The target was a nuclear transport factor 2 family protein from Streptomyces.

Target sequence: MMNATPTHTPRAGELATKIVEAAGDPDTIASLISEDVTWWITPSIPAEIMESVTHGREAMRENLRRVFSTLYQTGTVRTVVHDAITEGNLGAARWTMTGKFANGALFENDYALWVEAKDGLVVRVWEYTDMAHSTAQSQAGIQS

Starting minibinder sequence: MTREEAVKKVIKMFRALDRYLEEHGDEAYDPYSPSYQNVQLMKLYIEAFANENGLDAEEVAKEQ

Predicted structure:
Amino acid sequence: MMNATPTHTPRAGELATKIVEAAGDPDTIASLISEDVTWWITPSIPAEIMESVTHGREAMRENLRRVFSTLYQTGTVRTVVHDAITEGNLGAARWTMTGKFANGALFENDYALWVEAKDGLVVRVWEYTDMAHSTAQSQAGIQS
Amino acid sequence: MTREEAVKKVIKMFRALDRYLEEHGDEAYDPYSPSYQNVQLMKLYIEAFANENGLDAEEVAKEQ
């Protein structure tokens, strides 16, 4: 064996991947983000219902708890990370999430997560998704 | 949060959903559109919020 590399501080792309892989586990995600994190998401829906920007670890933990415990059927959410990159303190992961909404509709969404890391934690997140794909999958299931 | 505060917030959420439906028209009812998916998520989020506060979202909606 040429070299046994010791465990190191996670790079930004590794942090992005860990966040994606922890889907359904708000406490694990919260452990990867900073106390003063900012997290932005692309689906623009009215802020009265769901804010597009969340400030703070504890606010994000609560939002994630609500999302994973109430919007999706427990045990149906799967994620597949296709690739991830790191450039300095910036990281990105591209992934697909599949599962069932609580109302029974199937979904399959493609995502990109961009993160900024500092001191081994994520301090900023930009989350991108394509909801149109999920709708087409749901309709196809109903028709079959 | 008090029950009265939670009811007011649920009503505010439904009003926002109604505005969204008006703004997007027929698109919000087309299963192949991004607006349709957002409507499904908004309905589920409102229901979840209500349930966490001991409310039934449909009953609160009827009182609007």

All structures and binding outcomes here were predicted by computation, not measured.

## Step 1: K12I + P31V

The binder substitutions K12I + P31V were predicted to impair binding severely, so the starting design was kept. K12 had rested against target E48, while P31, in a loop, had grazed target T135. The variant could not be placed reliably, though losing a positive charge beside a glutamate may have hurt.

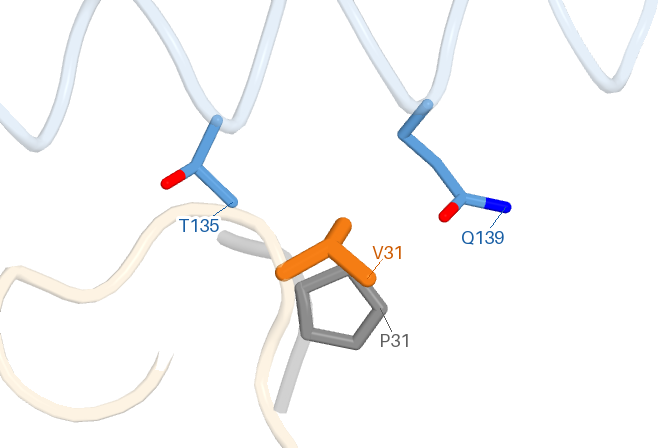
P31V overlaid on the earlier pose near target T135 and Q139, with the old side chain gray, the new one orange and target residues blue. These views use one predicted model apiece and draw its polar contacts as dashes; only those that persist from model to model count as bonds in the text.

## Step 2: Y32G + L41F

With Y32G + L41F, predicted affinity rose, and this became the best design so far. In the binder's second helix, L41 had leaned on target F101, whereas F41 reached target I45, M50, V67 and L71. The larger ring plausibly filled this hydrophobic patch better. Loop position 32 made only glancing contact before and after, but its substitution may also have contributed.

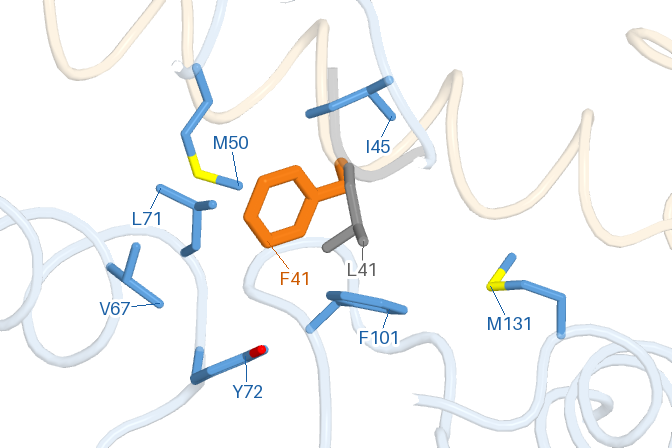
L41F among target I45, M50, V67, L71, Y72, F101 and M131.

## Step 3: N38V + F41R

N38V + F41R made the modelled interaction far weaker and was discarded. No dependable pose emerged. Valine could not reproduce the hydrogen bond from binder N38 to the backbone of target S44, and arginine probably brought an unwelcome charge to the oily patch around binder F41.

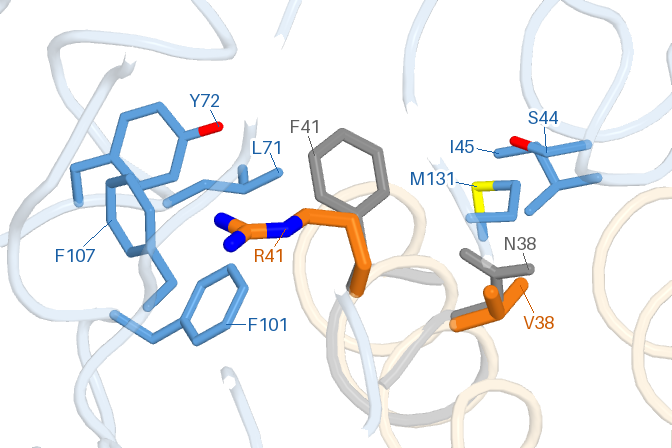
F41R and N38V overlaid on the earlier pose, with target S44, I45, L71 and F101.

## Step 4: L17N + E52N

Predicted affinity fell sharply with L17N + E52N, and neither was kept. The binder adopted a different pose, trading the salt bridge between its E52 and target R66 for a hydrogen bond to the backbone of target S69. In the binder's first helix, N17 lost the leucine's faint contact with target I49.

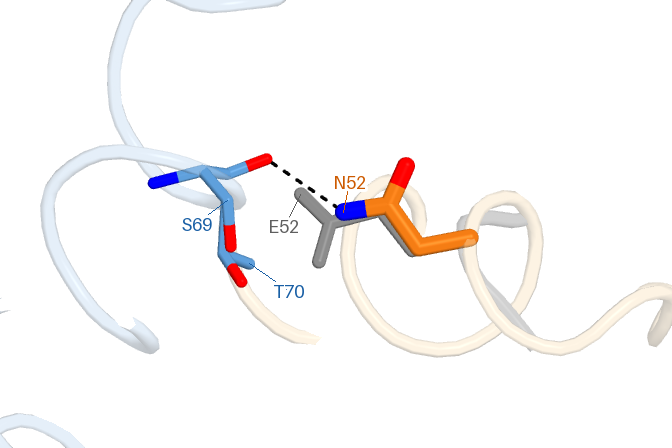
E52N near target S69 and T70, with the old binder overlaid on the new pose.

## Step 5: L17G + P31V

L17G + P31V left predicted affinity about the same and was not adopted. G17 still brushed target I49, V31 lost a slight contact with target S138, and binder P34 came away from target M131. This tolerance suggested that K12I and E52N had been the costlier substitutions earlier, although asparagine at position 17 could have done its own harm.

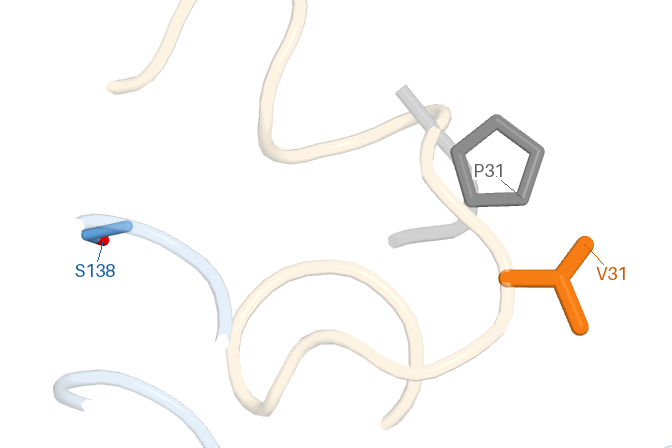
P31V beside target S138.

## Step 6: F41L + Y45H

F41L + Y45H was expected to reduce affinity and was dropped. Binder Y45 had lain against target I49, M50, R66 and L71 and hydrogen-bonded to R66, but histidine kept only M50. Binder L41, meanwhile, lost target M50. Both smaller side chains seemed to cover the hydrophobic patch less fully.

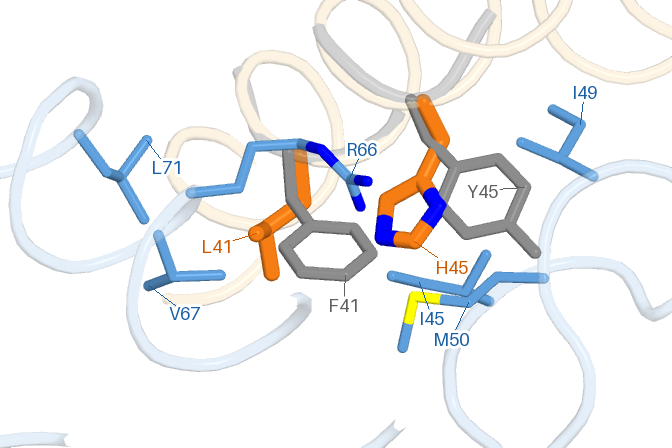
Y45H and F41L with target I45, I49, M50, R66, V67 and L71, the old binder overlaid on the new pose.

## Step 7: R19M + Q37Y

The modelled interaction became much weaker with R19M + Q37Y, which was rejected. Neutral methionine gave up the salt bridge from binder R19 to target E48. Y37 found target A132, T135 and A136, but the pose shifted and binder N38 lost its hydrogen bond. The new packing apparently could not compensate.

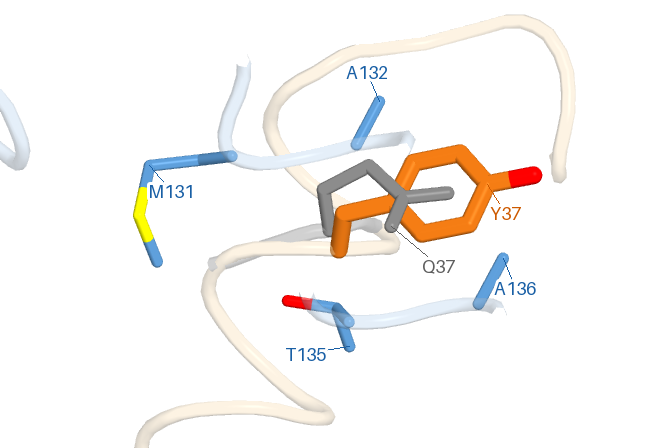
Q37Y near target M131, A132, T135 and A136, with the old binder overlaid on the new pose.

## Step 8: M13E + N38T

M13E + N38T was predicted to impair binding greatly and was set aside. The variant's placement was uncertain. Glutamate put a charge where binder M13 had met the nonpolar target I49, and threonine may have been too short to reach the backbone of target S44.

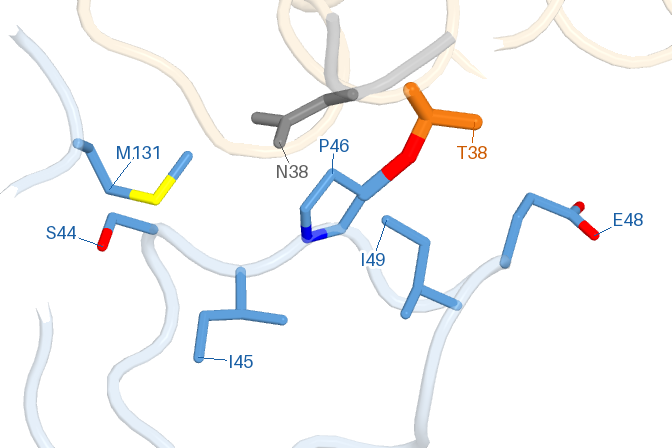
N38T with target S44, I45, P46, E48, I49 and M131.

## Step 9: R19H + L44Y

R19H + L44Y lowered predicted affinity, leaving the best design so far unchanged. Binder Y44 kept the leucine's contact with target L71, added a hydrogen bond to its backbone and reached target S138. However, the pose shifted, and the salt bridges to target E48 and R66 disappeared along with the hydrogen bond to target S44. Those losses probably outweighed the gains.

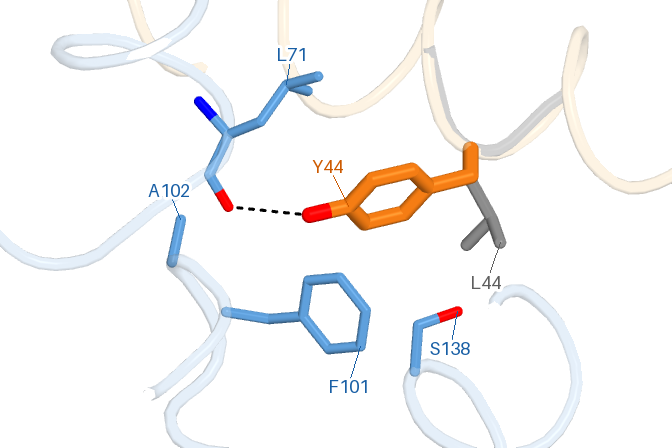
L44Y near target L71, F101, A102 and S138, with the old binder overlaid on the new pose.

## Step 10: A16I + M42F

A large loss of affinity was expected from A16I + M42F, so neither was retained. Binder A16 had nestled against target P46, E48 and I49, and binder M42 against target I45, P46 and I49. Extra bulk may have crowded this target loop, but there was no trustworthy pose to confirm it.

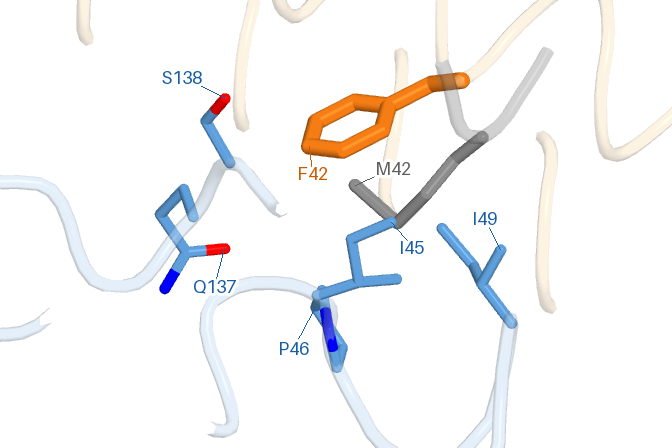
M42F with target I45, P46, I49, Q137 and S138.

## Step 11: F41Y + M42A

Predicted affinity dropped steeply with F41Y + M42A, and the pair was discarded. Binder Y41 exchanged the phenylalanine's contacts for packing against target F101 and a hydrogen bond to target N109, perhaps because its hydroxyl needed a polar partner. The short A42 no longer reached target P46.

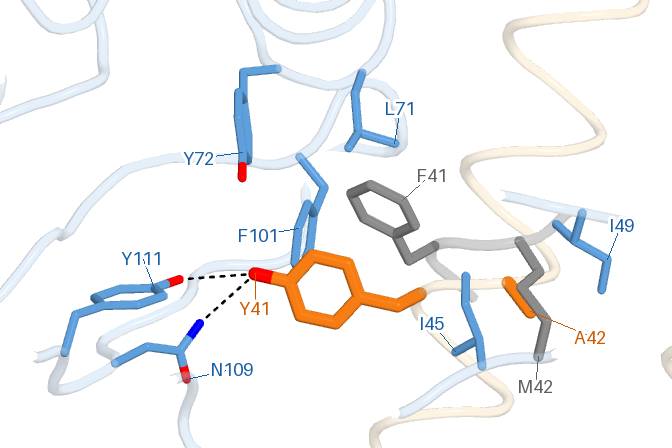
F41Y and M42A with target I45, I49, L71, F101 and N109.

## Step 12: Y45A + E52K

Y45A + E52K greatly weakened the modelled interaction and was not kept. Alanine only skimmed target I49 and L71, and binder I46 also lost contact with I49. Target R66 lost both its hydrogen bond from the tyrosine and its salt bridge from the glutamate, and the lysine may have repelled it.

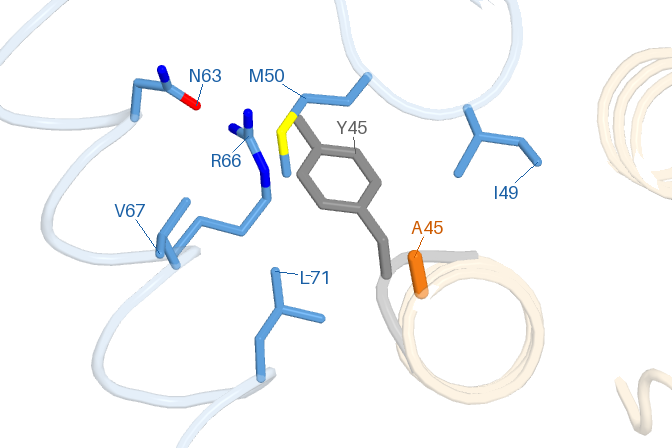
Y45A with target I49, M50, N63, R66, V67 and L71.

## Step 13: P31E + F41L

P31E + F41L was predicted to impair binding and was rejected. L41 held on to target I45 and L71 but lost M50 and V67, and binder N38 lost its hydrogen bond. E31 made no lasting contact. As in step 6, leucine looked like the poorer fit, though again it was not tested alone.

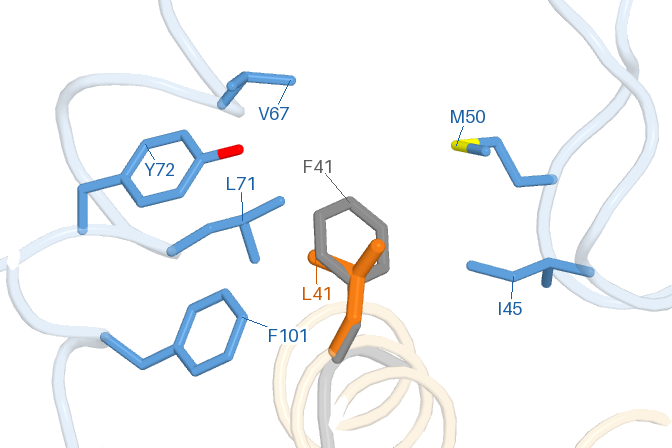
F41L among target I45, M50, V67, L71, Y72 and F101.

## Step 14: Q37E + Y45Q

With Q37E + Y45Q, predicted affinity fell, and the best design so far stood. Q45 retained only target I49 from the tyrosine's partners, while E37 merely grazed target A132. The pose shifted, moving binder F41 off target L71 toward P43 and M131, which suggested that the tyrosine had helped position the helix.

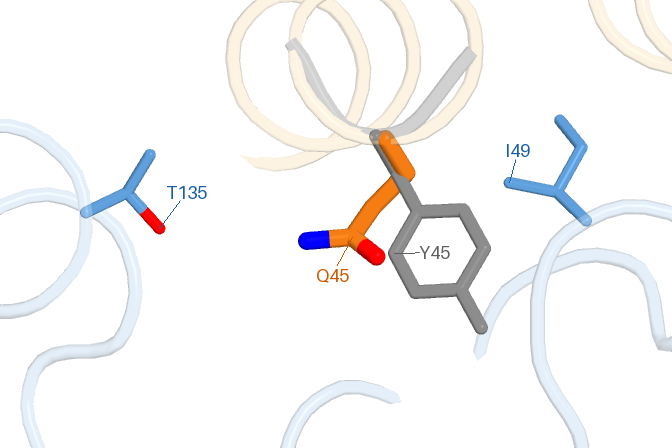
Y45Q with target I49 and T135, the old binder overlaid on the new pose.

## Step 15: A16I + P31R

A16I + P31R was expected to reduce affinity substantially and was dropped. I16 touched the same residues as alanine had, but binder K12 and R19 both lost target E48, and binder P34 lost target M131. R31 found no stable partner. The branched isoleucine may have wedged the first helix away, consistent with step 10.

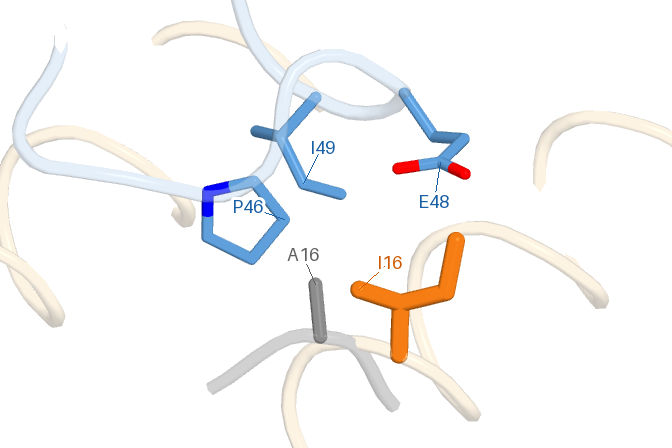
A16I against target P46, E48 and I49.

## Step 16: L17Y + Y45E

The modelled interaction was far weaker with L17Y + Y45E, so neither was carried forward. The variant had no reliable pose. Although target R66 was nearby, glutamate was probably a poor replacement for a ring lying on target I49, M50 and L71. The effect of the bulkier Y17 could not be separated out.

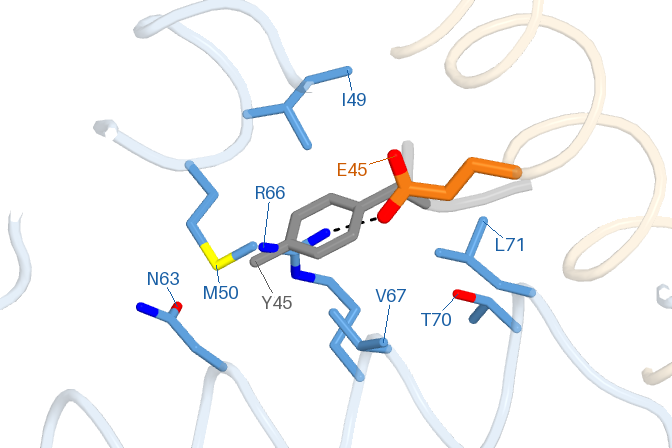
Y45E with target I49, M50, R66, V67 and L71.

## Step 17: P34G + S35A

P34G + S35A was predicted to improve binding, and both substitutions were kept. Early in the binder's second helix, P34 had pressed against target M131, whereas G34 only brushed target M131 and S134. Position 35 made no persistent contact before or after. These contacts did not explain the gain, though removing the rigid proline may have let the helix settle differently.

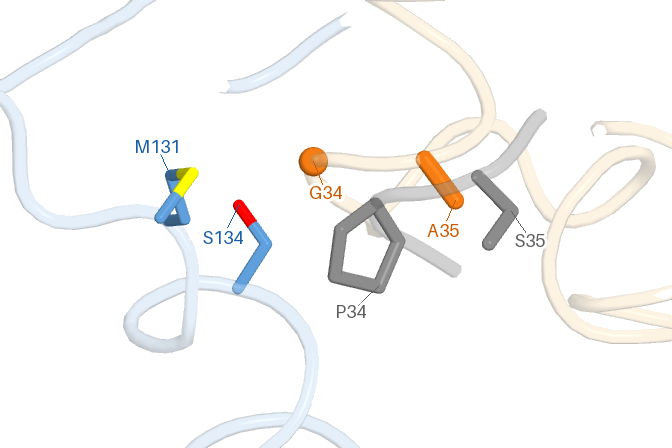
P34G and S35A near target M131 and S134.

## The final design

The best design overall came from step 17 and carried Y32G + P34G + S35A + L41F. Its predicted binding was far better than that of the starting design, and its interface was modelled with confidence.

Final sequence: MTREEAVKKVIKMFRALDRYLEEHGDEAYDPGSGAYQNVQFMKLYIEAFANENGLDAEEVAKEQ

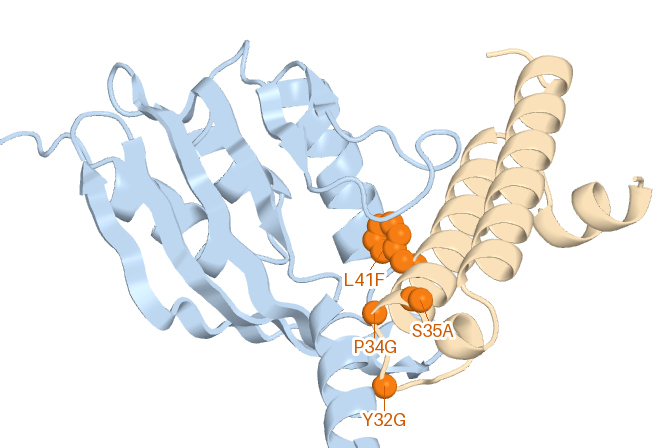
The final complex, with the target pale blue, the binder pale orange and side chains that differ from the start as orange spheres.

## What this target wants

The predictions favored aromatic side chains on the target's hydrophobic patch: phenylalanine at binder position 41 against target I45, M50, V67, L71 and F101, and tyrosine at position 45, which also hydrogen-bonded to target R66. Binder M13, Y20, M42, I46 and a small A16 covered the target loop from I45 to I49, while binder L44 lay against target L71 and F101.

Polar contacts framed this core. Binder R19 paired with target E48, binder E52 with target R65 and R66, and binder N38 with the backbone of target S44. In the final model, binder Q37 also hydrogen-bonded to target E108 and N109, binder Q40 to target N103, and the backbone of binder G32 to target S134.

Because substitutions came in pairs, these individual preferences remained inferences. Overall, the predictions favored keeping the aromatic core and its polar anchors, with small residues at binder positions 32, 34 and 35. They disfavored charge in the core, smaller or more polar residues at 41 and 45, extra bulk at 16, resizing M42, and trading salt bridges for new contacts at the edge.